The target was the DUF86 domain-containing protein from Leptospira kirschneri.

Target sequence: MKSDLDYIKHIYGEILFLKEEFNKTNKDLFLINNVLKRAFVRSIEIIGEASNKLSDSFKKKYPDPE

Starting binder sequence: SEEEEEEEILELIEEVLGYVSVAFRRFRRRRDARTDDIMLRLMEILFELDEVLEYYLEKEEEGDDDEEEEEAISEALAAILAALRAMQAQ

Backbone model:
């Protein structure tokens, strides 16, 4: 069962989305674009949730927040 | 050997992603000029990670066991991890 691989694919797709949106602009315009900054924050939250679902054996450094 | 190297790569990926999550939570609560700097640095690191993940996923789908490619993936992930640790030490 390759559930870790499925989570990695999801994370890759989310970062790719950020990369494509950033390529439509530049650093200076990104810094003043609150909509794009909110999209970045949302994507990082999605990445964090997916990473928490990777194998439990690798979570020793990052225990559950609760 | 090959199975051991694959397990090391998965462990590195998980460790990198864990540091990304921690880095983001620590910096999300800031609302000053350094927050923009941190977001840009984190984004640069994520873009590098994306290239490594793409390469890794292509290797996994093809079942290619090129040892030099596996070493390159591990070295790239280790460099990304070092950058994340340095960012969090600030």
């Amino acid at each position: 069962m390759k559930s870790d691989l499925d989570y990695i694919k999801h994370i890759y797709g989310e970062i790719l989305f950020l990369k494509e949106e950033f390529n439509k602009t530049n650093k200076d315009l990104f810094l003043i674009n609150n909509v794009l900054k909110r999209a970045f924050v949302r994507s990082i939250e999605i990445i964090g949730e997916a990473s928490n679902k990777l194998s439990d054996s690798f979570k020793k450094k990052y225990p559950d927040p609760e | 050997s090959e199975e051991e190297e694959e397990e090391e790569i998965l462990e590195l990926i998980e460790e990198v992603l864990g540091y990304v999550s921690v880095a983001f939570r620590r910096f999300r609560r800031r609302r000053d000029a350094r927050t923009d700097d941190i977001m840009l640095r984190l984004m640069e690191i994520l873009f590098e990670l994306d290239e490594v993940l793409e390469y890794y996923l292509e290797k996994e789908e093809e079942g290619d066991d090129d040892e030099e490619e596996e070493e390159a993936i591990s070295e790239a992930l280790a460099a990304i991890l070092a950058a994340l640790r340095a960012m969090q030490a600030q």

All structures and binding outcomes described here were computed, not measured.

The first step made E11M and E14N in the binder's first helix, where Glu11 lay against target Phe58, and Glu14 against target Leu54 and Phe58. Predicted binding hardly changed, and the starting design remained the current lead. Met11 kept the same neighbor, while Asn14 hydrogen-bonded to target Ser55 instead, perhaps an even trade.

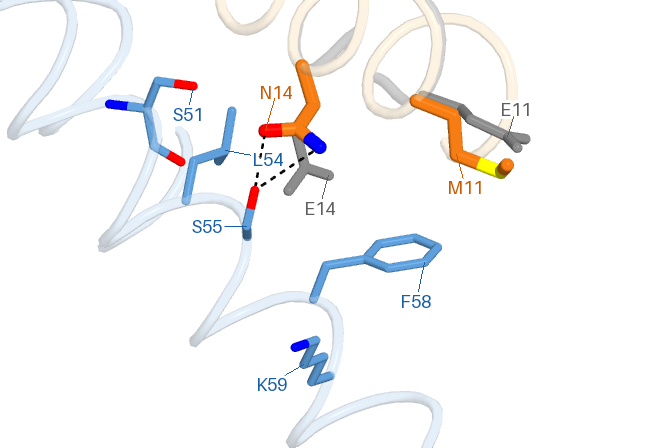
E11M and E14N are shown near target Leu54, Ser55 and Phe58, with old side chains gray, new ones orange and target residues blue. Here and below, any dashes link polar atoms that lie close in one sampled model; the discussion ignores those that don't recur across predictions.

Next came E7R in the first helix and D50G in the second. Glu7 had no stable partner, whereas Asp50 met target Tyr12, Ile15 and Leu16 and hydrogen-bonded to the Leu16 backbone. The variant was expected to be a stronger binder and became the current lead, carrying both substitutions forward. Arg7 reached target Phe58 and Tyr62, Gly50 only grazed the surface, and binder Leu53 and Tyr56 gained target Ile8 and Leu5, respectively, though some other contacts lapsed. Removing a carboxylate from a largely nonpolar patch may have outweighed the lost hydrogen bond.

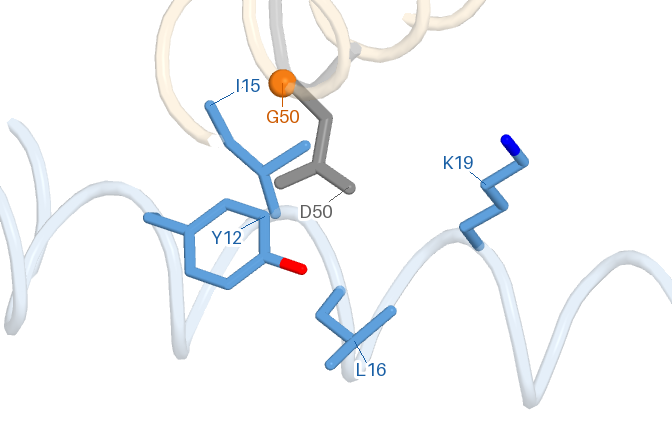
D50G is shown with target Tyr12, Ile15, Leu16 and Lys19.

E11D and D36P replaced Glu11, beside target Phe58, and second-helix Asp36, which touched target Leu31 and formed a salt bridge with target Lys37. The pair was expected to hurt. The shorter Asp11 scarcely reached Phe58, and Pro36 kept Leu31 but gave up the salt bridge. Either loss could have been responsible.

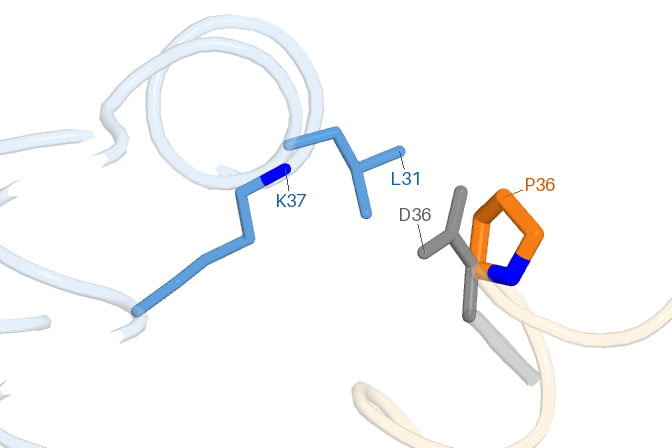
D36P is shown beside target Leu31 and Lys37.

The following step combined L17I and E54F. First-helix Leu17 rested on target Ile11 and Ser51, while second-helix Glu54 lay against target Tyr12 and hydrogen-bonded to it. The result was expected to be a weaker binder. Ile17 lost Ile11, and Phe54 met Tyr12 without a hydrogen bond. Isoleucine's branching near the backbone may have fitted poorly, though its effect was not separated from that of Phe54.

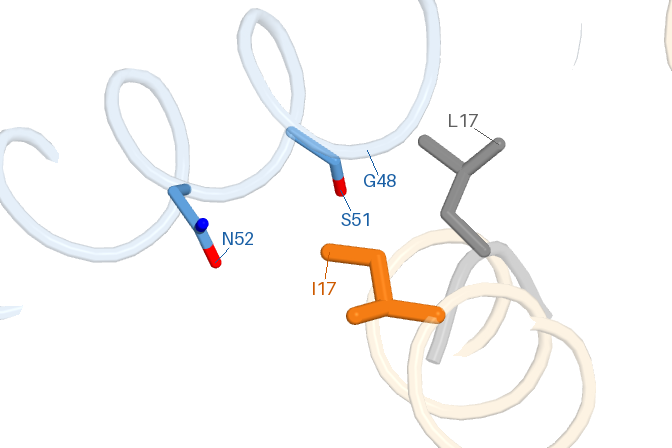
L17I is shown near target Gly48, Ser51 and Asn52, with the old binder superimposed on the new pose.

In the second helix, E44F and E51I replaced glutamates that formed salt bridges with target Lys27 and Lys19, respectively. Together they were expected neither to help nor to hurt, and the current lead stood. Phe44 found target Phe22, while Ile51 just brushed Lys19. New nonpolar contact possibly offset the lost charge pairs.

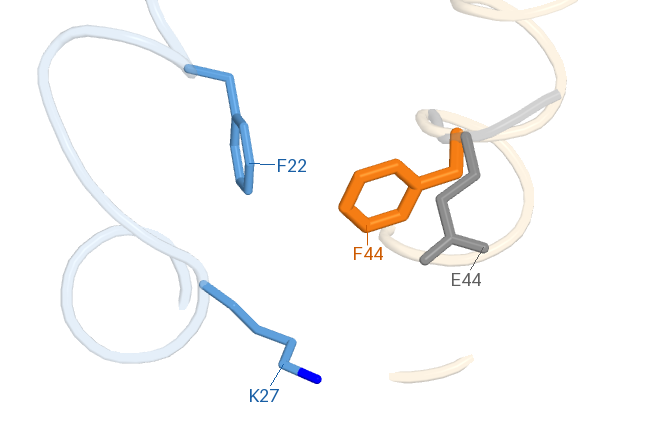
E44F appears with target Phe22 and Lys27.

F24M and L49Y altered first-helix Phe24, which covered target Val41, Ile44 and Glu45, and second-helix Leu49, which touched target Ile15. This combination was expected to hurt. Met24 lost Glu45, Tyr49 stayed on Ile15, and binder Leu53 parted from target Ile8. A more flexible methionine or a bulkier, more polar tyrosine could have loosened the fit.

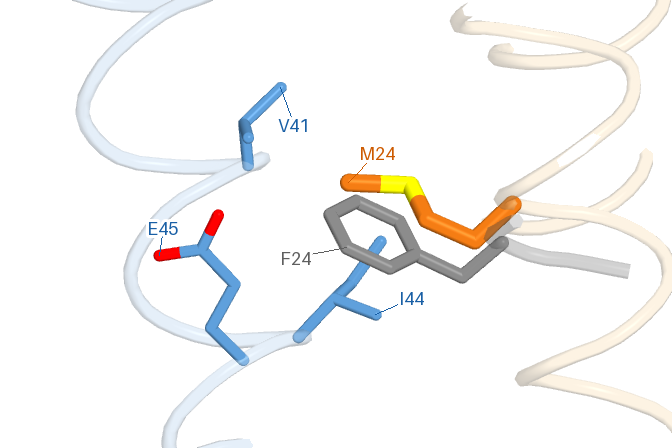
F24M is shown against target Val41, Ile44 and Glu45.

L40R and L53F both fell in the second helix, where Leu40 touched target Lys27 and Leu31, and Leu53 sat against target Ile8 and Tyr12. A far weaker binder was expected. No reliable bound arrangement emerged, so new contacts could not be assigned. Positive charge near Lys27 and crowding by the new ring were both plausible causes.

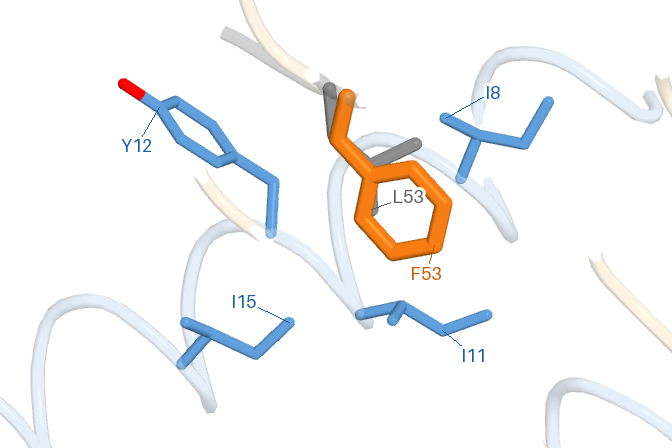
L53F is shown with target Ile8, Ile11, Tyr12 and Ile15.

The first helix then received E14L and S21K. In the current lead, Glu14 hydrogen-bonded to target Ser55, and Ser21 made glancing contact with target Gly48. These substitutions were expected to help, and both joined E7R and D50G in the current lead. Leu14 nestled against target Leu54, Ser55 and Phe58, while Lys21 lay over Gly48 and hydrogen-bonded to target Ser51 and Asn52. Binder Phe27 also gained target Phe40 and Val41. Better nonpolar coverage, the new hydrogen bonds or both could have supplied the gain.

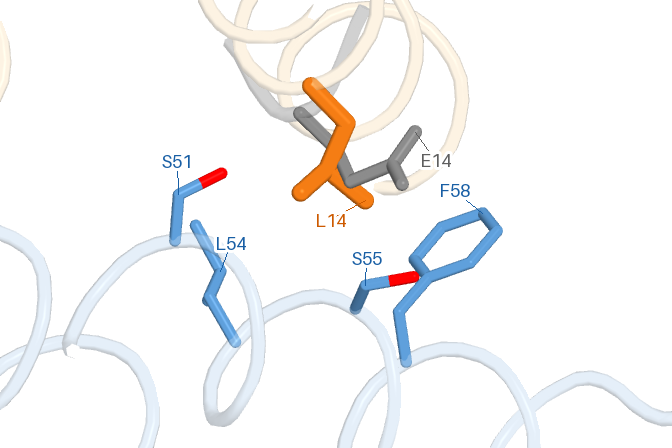
E14L appears among target Ser51, Leu54, Ser55 and Phe58.

M39F and L57I followed in the second helix. Met39 had contacted target Phe30, Lys37 and Phe40, and Leu57 had contacted target Ile8, Lys9 and Tyr12. The variant was expected to be a weaker binder. Although Ile57 added target Leu5, Phe39 lost Lys37, binder Phe27 and Leu42 lost Phe40, and binder Met43 lost target Phe22. A rigid ring may have disturbed an aromatic cluster that methionine could bend around, though Ile57 could also have contributed.

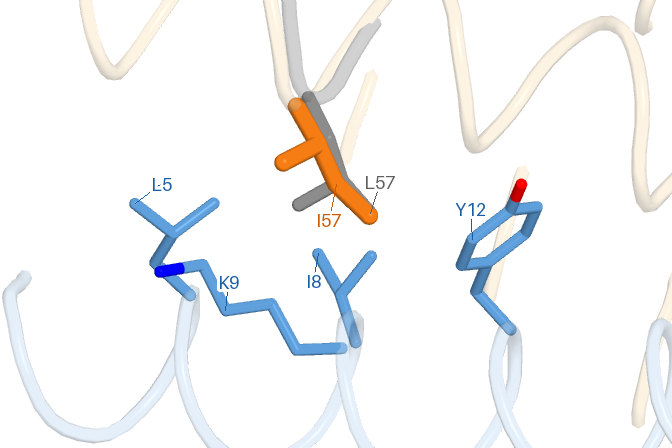
L57I is shown with target Leu5, Ile8, Lys9 and Tyr12.

L53W and E61W placed tryptophans in the second helix, replacing Leu53, against target Ile8 and Tyr12, and Glu61, salt-bridged to target Lys9. They were expected to hurt greatly, and the binder could not be placed with confidence. As with phenylalanine, position 53 may have lacked room for a ring, although the loss of the charge pair offered another explanation.

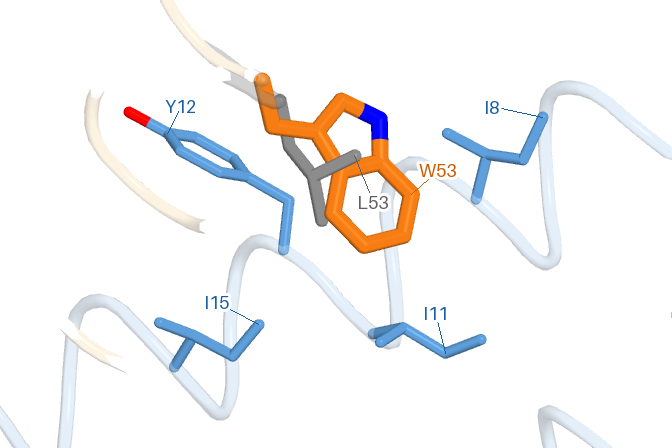
L53W is shown near target Ile8, Ile11, Tyr12 and Ile15.

Another step paired K21N with F27Y in the first helix. Lys21 had engaged target Gly48, Ser51 and Asn52, and Phe27 had leaned on target Phe40 and Val41. Expected binding stayed about level, and neither substitution was kept. Asn21 had no lasting contact, and Tyr27 retained only Phe40. The lysine's hydrogen bonds thus seemed dispensable, pointing to Leu14 as the likelier source of the earlier gain.

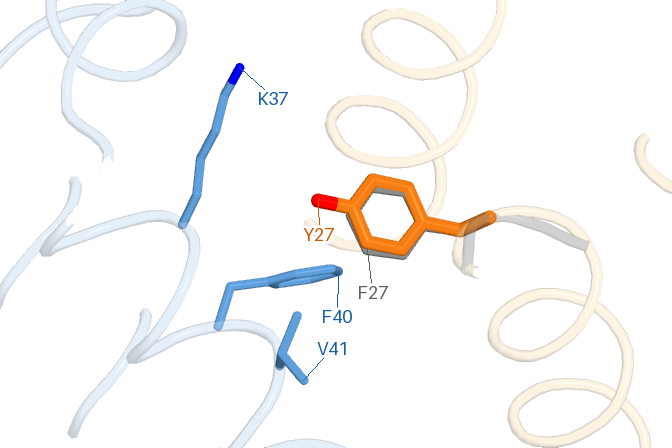
F27Y appears beside target Lys37, Phe40 and Val41.

M43W and G50V enlarged two second-helix residues: Met43, set among target Phe22, Phe30 and Phe40, and Gly50, which skimmed target Tyr12 and Ile15. This design was expected to be a much weaker binder. Trp43 added target Leu18, and Val50 pressed on target Tyr12, Ile15 and Leu16, but binder Phe27 and Leu46 lost contacts and Glu54 lost its hydrogen bond. Extra bulk at either site may have propped the helices away from the target despite the local gains.

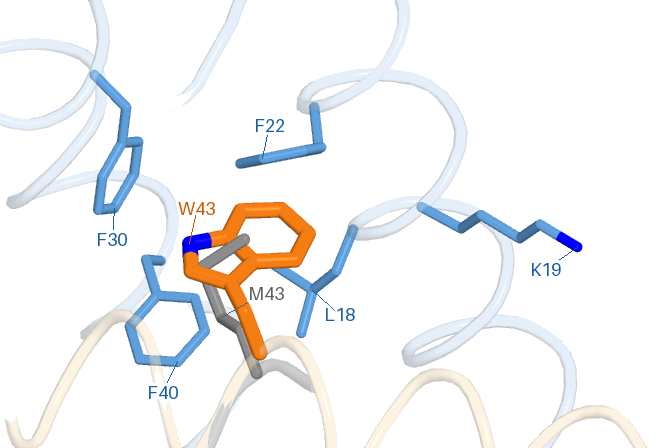
M43W is shown among target Leu18, Phe22, Phe30 and Phe40.

R7E restored the original residue where Arg7 touched target Phe58 and Tyr62, while E70D changed a third-helix glutamate with no regular target contact. Little difference in binding was expected, and the current lead kept Arg7. Glu7 touched the same two rings, and Asp70 remained unengaged. This reversal suggested that D50G had provided most of the benefit when it arrived with E7R.

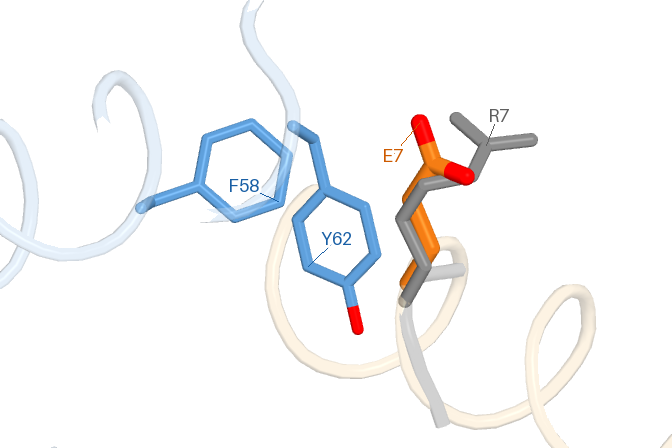
R7E is shown with target Phe58 and Tyr62.

L46K and L53A exchanged second-helix Leu46, which lay on target Ile15 and Ile44, and Leu53, on target Ile8 and Tyr12. The pair was expected to hurt severely, and no trustworthy pose was found. Lysine probably brought charge into a nonpolar site, while alanine may have left a hollow. Both larger and smaller residues at position 53 had now fared badly, though always alongside another substitution.

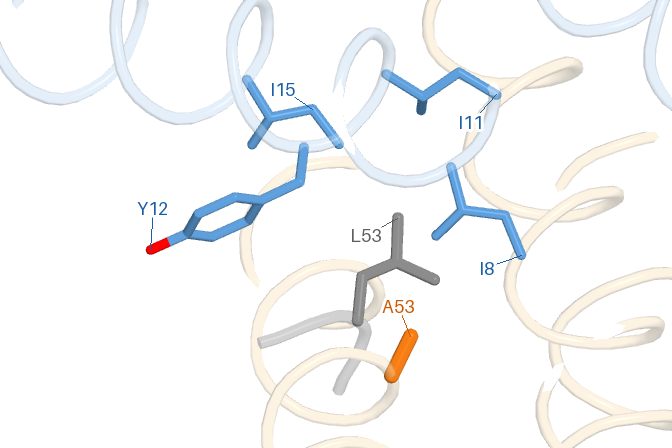
L53A is shown near target Ile8, Ile11, Tyr12 and Ile15, with the variant superimposed on the earlier design's pose.

F27Y was then tried with its first-helix neighbor R28K. Phe27 touched target Phe40 and Val41, and Arg28 only just reached target Glu45. The variant was expected to bind about as well as the current lead, which was retained. Tyr27 kept Val41 this time, and Lys28 stayed at the fringe of Glu45, consistent with a tolerant edge of the interface.

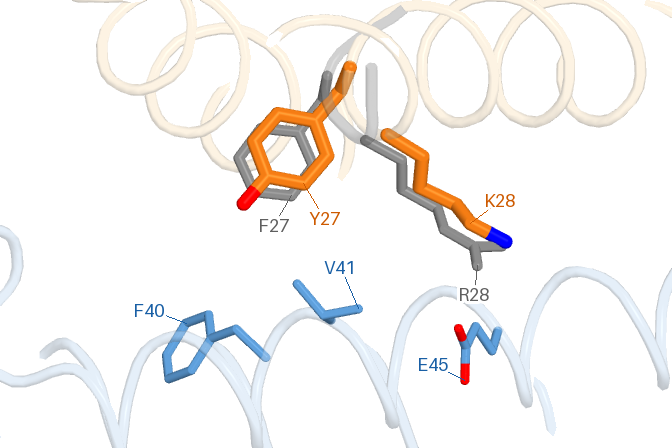
F27Y and R28K appear with target Phe40, Val41 and Glu45.

F24L and F27V replaced two first-helix rings, Phe24 over target Val41, Ile44 and Glu45, and Phe27 over target Phe40 and Val41. No appreciable change in binding was predicted, and neither was adopted. Leu24 preserved the partners of Phe24, Val27 merely grazed Val41, and binder Met39 and Leu40 picked up contacts. Aromatic side chains were apparently unnecessary here.

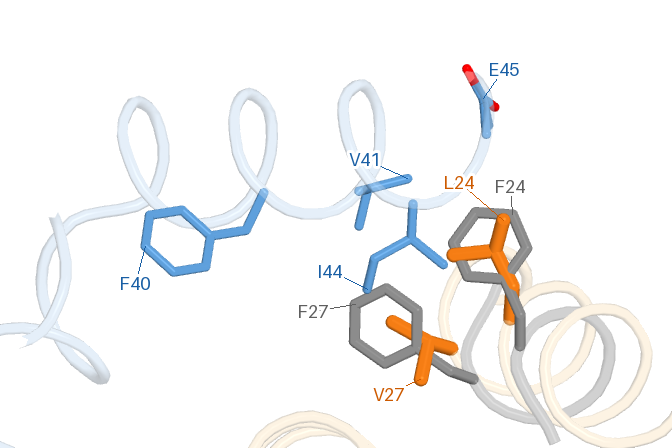
F24L and F27V are shown against target Phe40, Val41, Ile44 and Glu45.

L46K returned alongside F47W in the second helix, where Leu46 bridged target Ile15 and Ile44, and Phe47 rested on target Leu18, Lys19 and Phe22. The expectation was a far weaker binder. Lys46 kept both isoleucines, added target Ile47 and hydrogen-bonded to target Ser43, while Trp47 lost Leu18 and binder Phe27 and Leu53 shed contacts. A hydrogen bond probably could not repay the cost of burying a charge. That reading fitted both Lys46 variants, although neither isolated it.

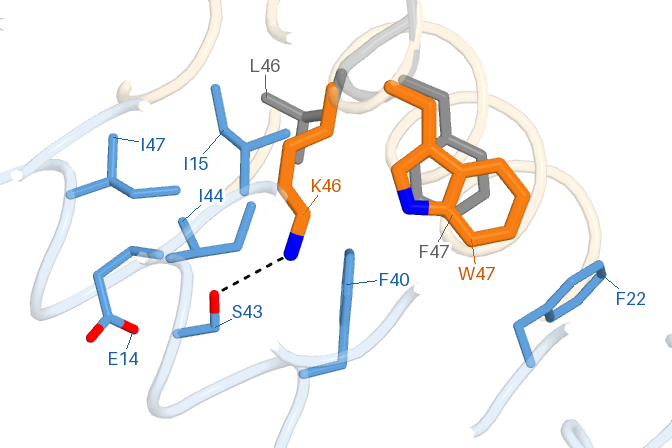
L46K and F47W are shown with target Ile15, Phe22, Ser43, Ile44 and Ile47.

F24L was also combined with E54R. Phe24 had covered target Val41, Ile44 and Glu45, and Glu54 had hydrogen-bonded to target Tyr12. The expected effect was neutral, leaving the current lead in place. Leu24 held Ile44 and Glu45, and Arg54 lay against Tyr12 without the hydrogen bond. That bond therefore seemed optional, casting more suspicion on L17I in its earlier pairing with E54F.

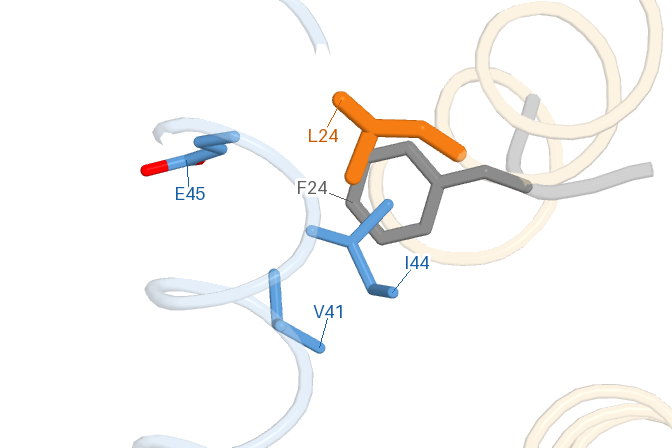
F24L appears beside target Val41, Ile44 and Glu45.

The best design overall carried E7R, E14L, S21K and D50G. Its interface was modelled with confidence, and it was expected to be a far stronger binder than the starting design.

Final binder sequence: SEEEEEREILELILEVLGYVKVAFRRFRRRRDARTDDIMLRLMEILFELGEVLEYYLEKEEEGDDDEEEEEAISEALAAILAALRAMQAQ

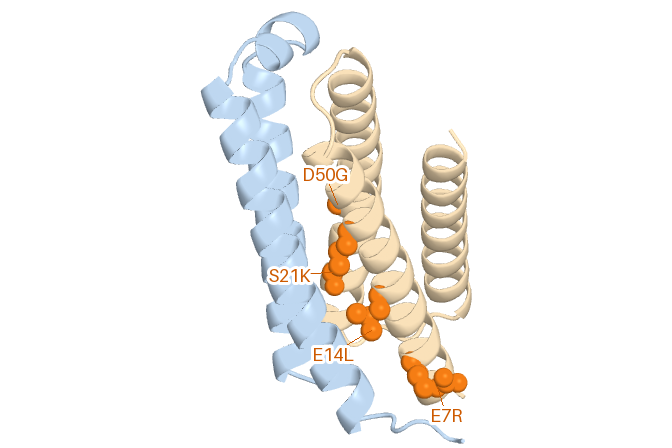
The whole final complex is shown with the target pale blue, the binder pale orange and the side chains that differ from the start as orange spheres.

Taken together, the predictions favored two binder helices presenting a closely fitted, mostly nonpolar face. The best-supported gains were leucine at binder position 14, against target Leu54 and Phe58, and glycine at position 50, opposite target Tyr12 and Ile15. The predictions also favored keeping binder Leu17, Leu46, Leu49, Leu53 and Leu57, the flexible Met39 and Met43 against the target's phenylalanines, Phe47 beside target Leu18, and Asp36 paired with target Lys37. Because substitutions came in pairs, these individual preferences remained inferences.

Binder position 24 accepted phenylalanine or leucine, and positions 7, 21, 27, 28, 44, 51 and 54 each tolerated an alternative. The changes to avoid, by these predictions, were positive charge at binder positions 40 and 46, added bulk at 39, 43 and 50, and anything much larger or smaller than leucine at 53.